Q: Which surface does the binder cover on this target, a restriction endonuclease from Deinococcus?

The target sequence is MQLNDQLVTEYKSESQRARIMTEYWVGSHIACPRCQGTLTPLSNNARGADFSCANCTQRFQLKSYRGKSKSKLIGAEYRTTLKTHLSEDAPDLLVLRFQRDLTVNEVIHYRKDDICEHHILPRKPLGPNARRAGWQGCMLDLSSIPGTMIFPLIH

The starting nanobody, numbered sequentially rather than by an antibody scheme, is QVQLQESGGGLVQPGGSLRLSCAASGSSFNTLSMGWYRQTPGNQRELVATIFVFGTEIYADSLKGRFTISRENAENTVYLQMNSLKPEDTAIYYCKYRPLGSSGSVLSYWGQGTQVTVSS

The two are predicted to dock like this:
Amino acid sequence: MQLNDQLVTEYKSESQRARIMTEYWVGSHIACPRCQGTLTPLSNNARGADFSCANCTQRFQLKSYRGKSKSKLIGAEYRTTLKTHLSEDAPDLLVLRFQRDLTVNEVIHYRKDDICEHHILPRKPLGPNARRAGWQGCMLDLSSIPGTMIFPLIH
Amino acid sequence: QVQLQESGGGLVQPGGSLRLSCAASGSSFNTLSMGWYRQTPGNQRELVATIFVFGTEIYADSLKGRFTISRENAENTVYLQMNSLKPEDTAIYYCKYRPLGSSGSVLSYWGQGTQVTVSS
């Protein structure tokens, strides 16, 4: 089960390449973890979500990373992340881990109701010498949140 | 049982001000945040402002600067100061109380809503 790097031959940014490959892979292989419906890709302006379920309308945000399993993930801009989480249509979280050889190891589903504000931790703002001075990211601490492995299927 | 008591709505002219208040009672849960949402007919409720127990305030982008959220720590009470009101601020305003449930999940309690009408 591998990501398809032929989708990204034109892209140079490692993060953009990973985003494109993982979104395509999820849309092709993952059924909605709430209702088994089809996950439909959303446009770039879908307020912090990458997919919605065609059946139950639940929205999902995809995060991916490479390497060994970890429970603390770098998130997006802190206040925007909180605002998205507070919205009435807040997304659930999908976390995809893969390897350098593009093997997909796992996809874990976290329900929005199990993510609290104290799991969305502010990082220090970028210093005055950074290109985006003052920008503040977040850390997603998933270590105490019950997640459900939806890939691979285990029985 | 958790109850939310909302007040402060009403009719006001454009450019006017209102202060909404909401008090949560009957809860043994630890508070995570309290906030205000608003709804116009035919639309979903939208976030106006939320204040977290740790002090962070979140506002809808279009409303920042005109509205100020605050809370009283000892009383589980949240306020929304609304200044420079415009006709497009006309809506039903709902208090939302978000405590941490005993299962570790976030719970949501809604007030009954209070009408705010801004018209000349």
């Amino acid at each position: 089960m591998q990501l398809n790097d032929q989708l990204v031959t034109e892209y140079k940014s490692e993060s953009q390449r990973a985003r494109i490959m993982t979104e395509y892979w999820v849309g092709s292989h993952i059924a909605c973890p709430r209702c088994q419906g089809t996950l439909t890709p959303l446009s770039n302006n879908a307020r912090g979500a990458d997919f919605s379920c065609a059946n139950c309308t639940q929205r999902f945000q995809l995060k991916s990373y490479r390497g060994k399993s970890k429970s603390k993930l770098i998130g997006a801009e802190y206040r925007t992340t909180l605002k998205t989480h507070l919205s009435e249509d807040a997304p659930d979280l999908l976390v995809l881990r893969f390897q350098r050889d593009l093997t997909v190891n796992e996809v874990i589903h976290y329900r929005k109701d199990d993510i609290c504000e104290h799991h969305i931790l502010p990082r220090k703002p970028l210093g005055p010498n950074a290109r985006r001075a003052g920008w503040q990211g977040c850390m997603l601490d998933l270590s105490s949140i019950p997640g459900t492995m939806i890939f691979p299927l285990i029985h | 049982q958790v109850q939310l008591q909302e007040s402060g709505g009403g009719l006001v002219q454009p450019g006017g001000s209102l202060r909404l208040s909401c008090a949560a009672s009957g809860s043994s849960f630890n508070t995570l945040s309290m906030g205000w949402y608003r709804q116009t007919p035919g639309n979903q409720r939208e976030l106006v402002a939320t204040i977290f127990v740790f002090g962070t305030e979140i506002y809808a982008d279009s409303l920042k600067g005109r509205f100020t959220i605050s809370r009283e720590n000892a009383e589980n009470t949240v306020y929304l100061q609304m200044n420079s009101l415009k006709p497009e601020d006309t809506a039903i305003y709902y208090c939302k109380y978000r405590p941490l449930g005993s299962s570790g999940s976030v719970l949501s309690y809604w007030g009954q809503g209070t009408q705010v009408t801004v018209s000349s």

A: It covers a largely helical patch, spanning target residues Y78 to E88 and D113 to H118. All structures and changes in binding here are computed predictions, not measurements.

Q: The first design makes binder substitutions T56E and I58V in CDR2 and S105K in CDR3. T56 grazes target Y78, R79 and L82; I58 lies against R79, L82, K83 and L86; S105 hydrogen-bonds to D114. How does the interaction change?

A: It is predicted to diminish greatly, with no reliable pose. Glutamate may suit the nonpolar surroundings of Y78 and L82 poorly, or lysine may not replace serine's short hydrogen bond. The start remains the incumbent, the best design so far.

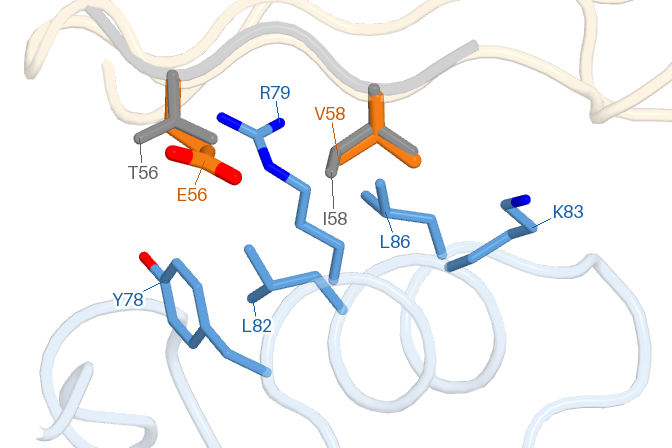
I58V and T56E on the incumbent's pose near Y78, R79 and L82, with old side chains gray, new ones orange and target residues blue. Each close-up shows one of several predicted models, with close polar atoms joined by dashes; the description keeps to bonds found in a majority of the models.

Q: Could S33Y in CDR1, with F52Q and T56V, weaken the interaction? S33 brushes target E117, and CDR2's F52 rests on L82, L86 and E117.

A: Yes, it likely weakens severely, and no dependable pose emerges. Glutamine may be too polar for the two leucines, or tyrosine too bulky beside E117.

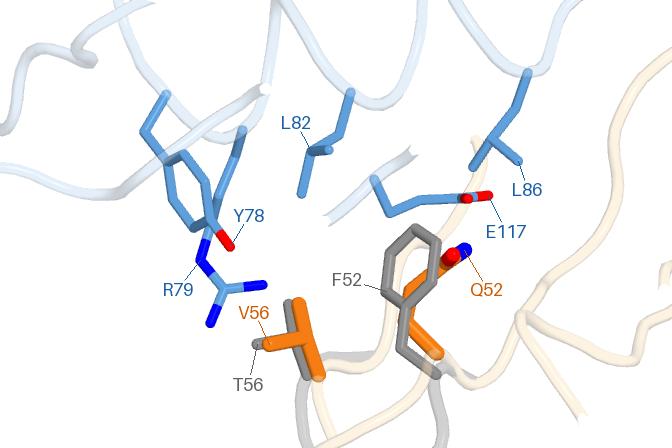
F52Q and T56V on the incumbent's pose, near target Y78, L82 and E117.

Q: Are I58V, G104L and V106D worth keeping? In CDR3, G104 has no stable contact, while V106 touches target C116 and forms a backbone hydrogen bond with D113.

A: No, predicted binding declines sharply and the pose is uncertain. Aspartate at 106 would sit near the acidic D113 and D114, so repulsion is plausible.

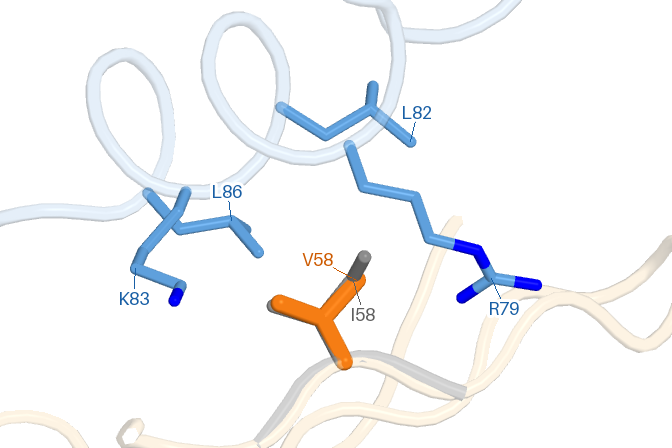
I58V on the incumbent's pose, beside target R79, L82, K83 and L86.

Q: What do T50K, F54L and I58Y do? All are in CDR2, where T50 meets target L86, F54 meets E117, and I58 spans R79 to L86.

A: They greatly diminish the modelled interaction, leaving no convincing pose. Lysine would press a charge against L86, and tyrosine may crowd the helix.

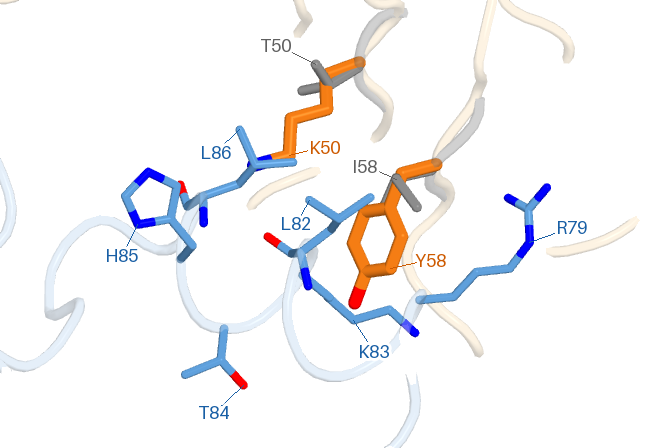
I58Y and T50K on the incumbent's pose, facing target L82, K83 and L86.

Q: Could S33D, T50I and G104D hurt? Of the old residues, T50 contacts target L86 and S33 just reaches E117.

A: Yes, probably a great deal; the binder cannot be placed reliably. Aspartate at 33 may repel E117, and isoleucine, though nonpolar, may be too large at 50.

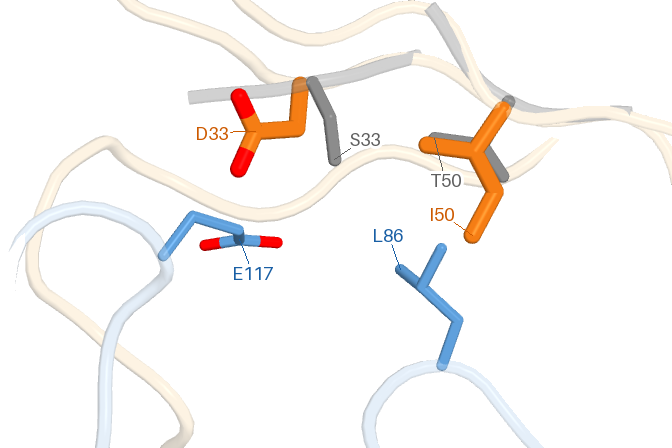
T50I and S33D on the incumbent's pose, near target L86 and E117.

Q: Would F52L, T56V and I58V be worth adopting? The old residues line the target helix from Y78 to L86, with F52 also on E117.

A: Yes, predicted binding improves, making this the incumbent. L52 contacts L82 and E117, V56 settles on Y78, and V58 touches L82 and K83. Binder S33 gains a hydrogen bond to E117 and L32 reaches H118, although the hydrogen bonds to D113 and D114 go, as do several contacts with L86. Compact nonpolar side chains may seat CDR2 better. Both valines also appear in earlier losing designs, so neither guarantees a gain.

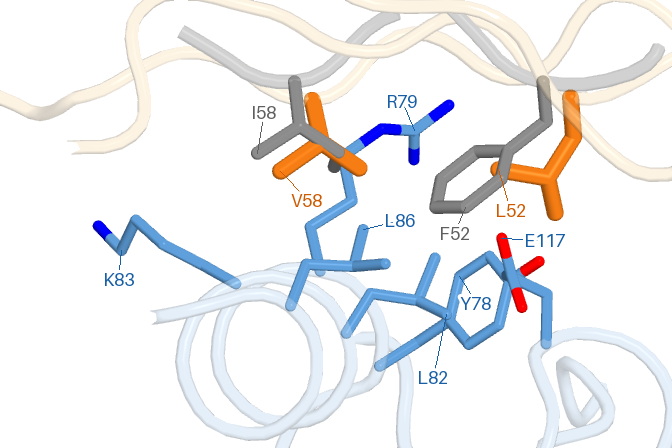
I58V and F52L against target L82, K83, L86 and E117.

Q: How do S28T and F29Y in CDR1 and S108D in CDR3 alter things? None of the old residues holds a steady contact.

A: The predicted interaction is greatly diminished, with no trustworthy pose. The contacts do not explain it; altered loop shape is one possibility.

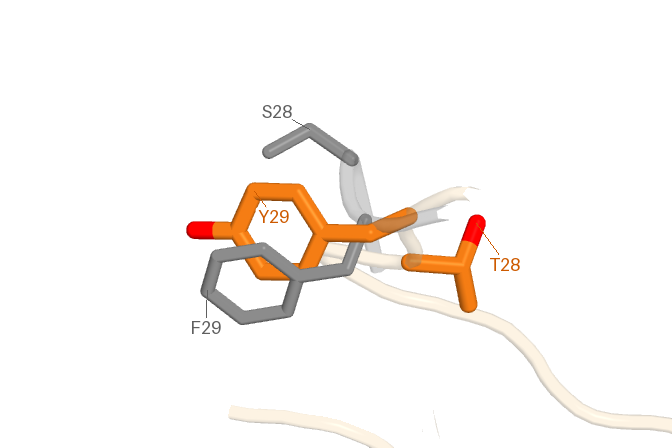
S28T and F29Y on the incumbent's pose, with no target residue near enough to draw.

Q: Could R98T and L100M in CDR3 weaken binding? R98 forms a salt bridge with target E117, and L100 skims H118.

A: Yes, they likely do. T98 only grazes C116 and E117, M100 makes no lasting contact, and L52 loses L82. The missing salt bridge is the probable cost, since threonine is short and neutral.

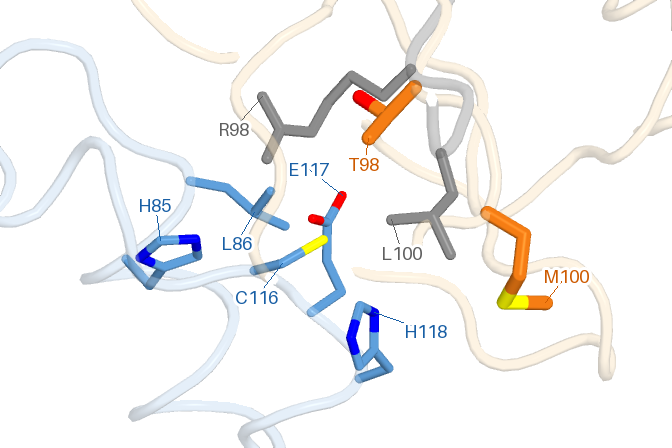
R98T and L100M near target C116, E117 and H118.

Q: Is there value in L52F, L100V and V106S? L52 rests on target L82 and E117, L100 skims H118, and V106 covers C116.

A: No, computed binding falls steeply, without a settled pose. Serine offers C116 less nonpolar surface, and phenylalanine, though tolerated in the start, may fit less well than leucine.

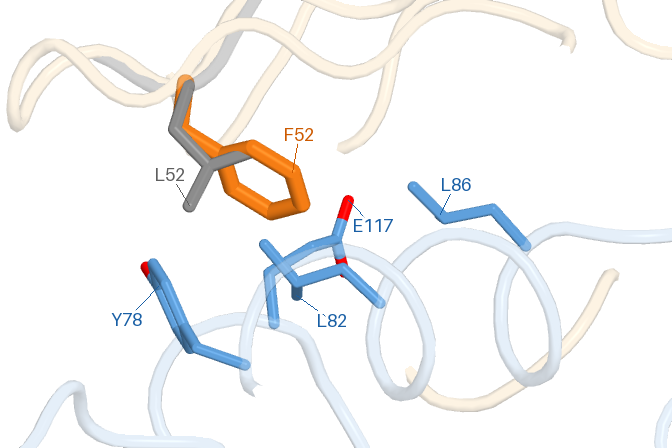
L52F on the incumbent's pose, among target Y78, L82, L86 and E117.

Q: What follows from T31L in CDR1 and V53D in CDR2, where neither old residue steadily touches the target?

A: The predicted interaction is enhanced, and both substitutions enter the incumbent. D53 hydrogen-bonds to target H118, while L31 stays out of contact. Binder F54 now meets H118, and the hydrogen bonds from S105 to D114 and V106 to D113 return. A carboxylate is a natural partner for histidine, so D53 is the likelier contributor.

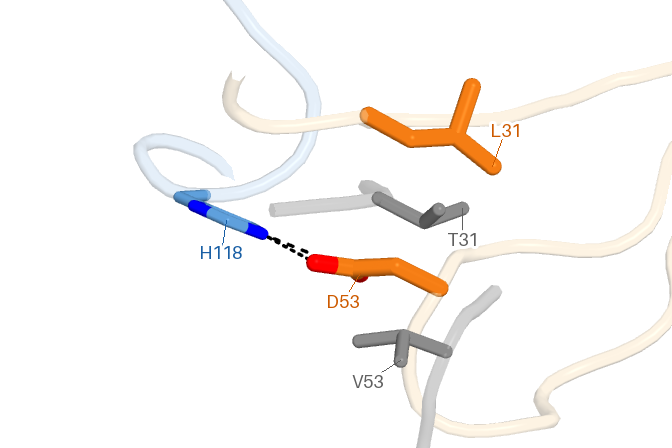
V53D and T31L, with target H118.

Q: Could reverting with D53V and V56T weaken it? D53 bonds to target H118, and V56 lies on Y78.

A: Yes, weaker binding is expected. V53 loses H118, while T56 keeps Y78 and adds R79. The binder's R45 salt bridge to E88 and S105 bond to D114 also disappear. This supports a polar partner for H118, though the two reversions are not separated.

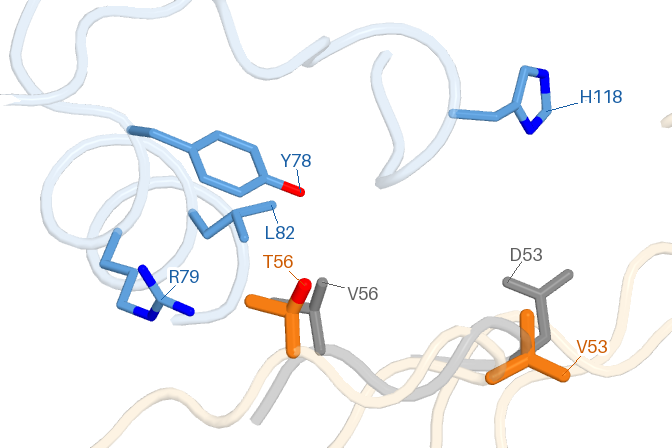
V56T and D53V near target Y78, R79 and H118.

Q: Are F54T and E57T in CDR2, with P99A in CDR3, worth keeping? F54 touches target H118, E57 bonds through its backbone to R79, and P99 has no steady contact.

A: Yes, modelled binding improves, giving a new incumbent. T54 leaves H118, T57 keeps the backbone bond, A99 stays clear, and binder V58 gains R79. These contacts hardly explain the gain, but the ring at 54 appears dispensable.

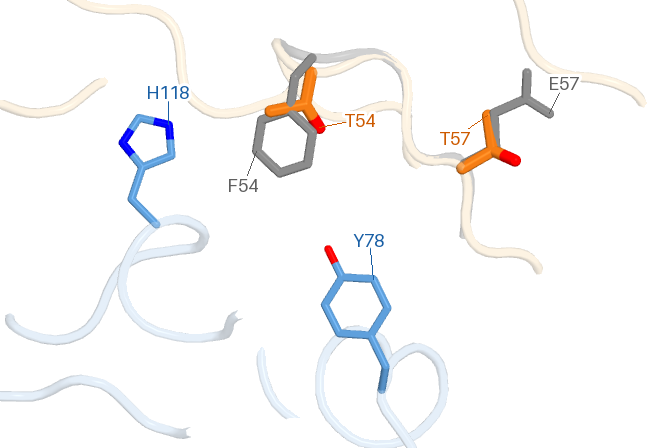
E57T and F54T, with target Y78 and H118.

Q: How do L52W, Y59K and R98E affect the interaction? L52 meets target L82 and E117, CDR2's Y59 brushes K83, and R98 contacts L86 while pairing with E117.

A: It is predicted to diminish drastically, with no credible pose. Tryptophan may overfill its space, and the other two substitutions put like charges near K83 and E117.

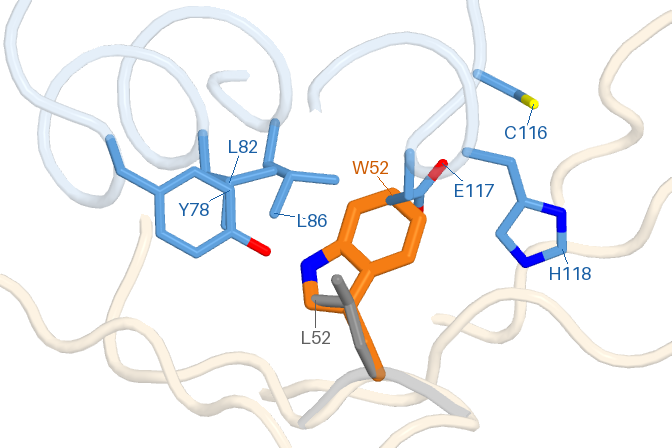
L52W on the incumbent's pose, near target L82, L86 and E117.

Q: Could L52N, Y59R and S105A weaken it? The old residues touch target L82 and E117, K83, and D114, respectively.

A: Yes, likely by a wide margin, and the pose is unresolved. Asparagine is polar beside L82, arginine may repel K83, and alanine lacks the hydroxyl for D114.

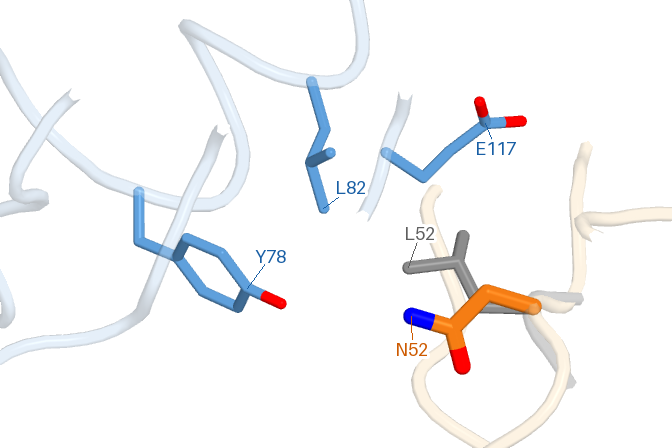
L52N on the incumbent's pose, beside target Y78, L82 and E117.

Q: Should L32Y, L52R and S105T be adopted? CDR1's L32 nestles against target C116, E117 and H118, L52 against L82 and E117, and S105 bonds to D114.

A: No, predicted binding drops heavily, with no firm placement. Tyrosine may be too large at 32, and arginine, though it could pair with E117, suits L82 poorly.

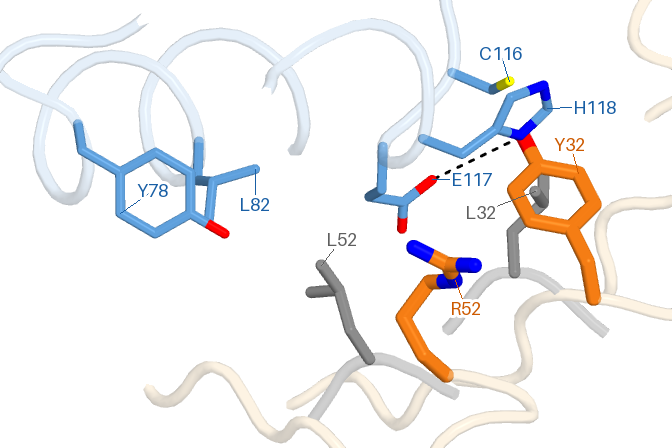
L32Y and L52R near target L82, C116, E117 and H118.

Q: What is the effect of D53T, T57W and R98N? D53 bonds to target H118, T57's backbone to R79, and R98 contacts L86 and pairs with E117.

A: The computed interaction is diminished. T53 still hydrogen-bonds to H118, and W57 retains the backbone bond. N98 hydrogen-bonds to E117 but loses the salt bridge and the L86 contact, which plausibly accounts for the decline.

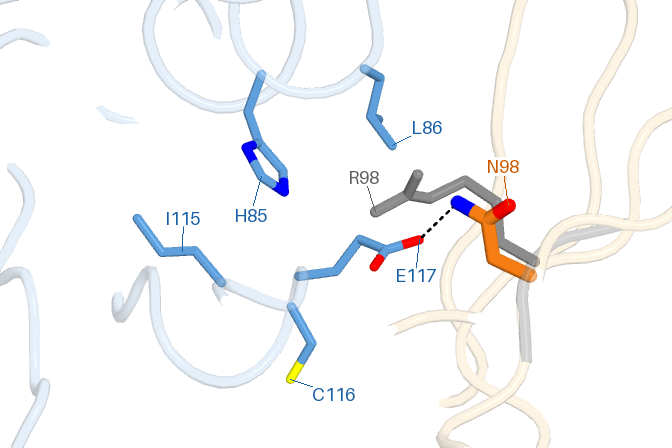
R98N near target L86 and E117.

Q: Could T50K with R98K weaken binding? Both old residues touch target L86, and R98 also pairs with E117.

A: Yes, a large loss is predicted, with no reliable pose. Lysine preserves the charge at 98, though not arginine's geometry. T50K also appears in an earlier poor design, so a charge against L86 is a suspect.

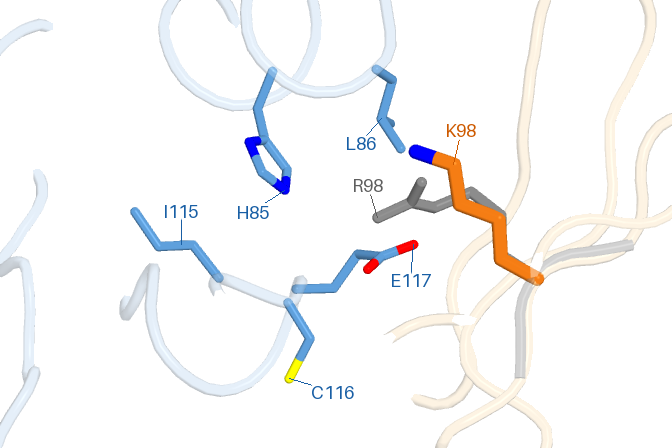
R98K on the incumbent's pose, near target L86 and E117.

Q: Would Y59R, R98Y and S105M be worth keeping? Y59 grazes target K83, R98 spans L86 and E117, and S105 bonds to D114.

A: No, expected binding declines greatly and the pose is undetermined. Tyrosine cannot form the salt bridge, methionine lacks the hydroxyl, and arginine again approaches K83.

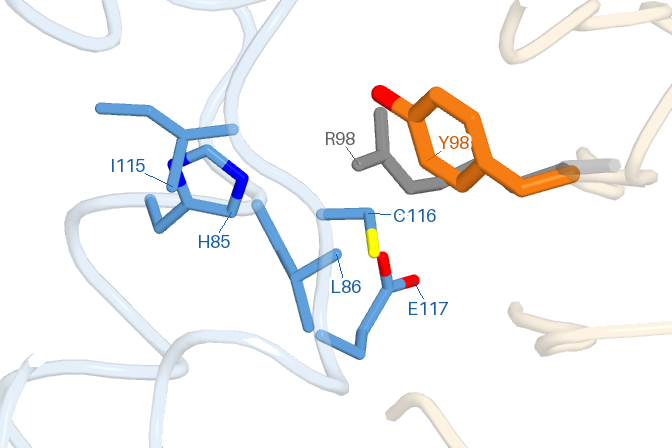
R98Y on the incumbent's pose, beside target L86 and E117.

Q: Which design is best overall?

A: The one carrying T31L, F52L, V53D, F54T, T56V, E57T, I58V and P99A. It is predicted to bind far better than the start, with a confidently modelled interface.

Its sequence is QVQLQESGGGLVQPGGSLRLSCAASGSSFNLLSMGWYRQTPGNQRELVATILDTGVTVYADSLKGRFTISRENAENTVYLQMNSLKPEDTAIYYCKYRALGSSGSVLSYWGQGTQVTVSS

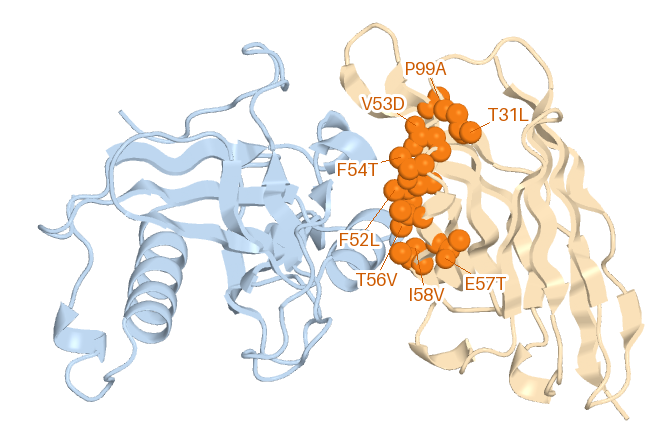
The final complex, with the target pale blue, the binder pale orange and substituted side chains as orange spheres.

Q: What does this target want from a binder?

A: The predictions favor compact side chains along its Y78 to L86 helix: threonine at binder position 50, leucine at 52, and valine at 56 and 58. On the other stretch, they favor L32 and V106 against target C116, S33 and R98 engaging E117, D53 bonding to H118, and S105 bonding to D114. The framework contributes too, though untested by substitution: binder Y37 bonds to the backbone of target L86, R45 pairs with E88, and D61 with K83.

They disfavor charge at 50, polar or oversized residues at 52, positive charge at 59, acids at 33 or 106, and replacing R98 or S105. Because every design changes several positions together, each of these preferences is an inference.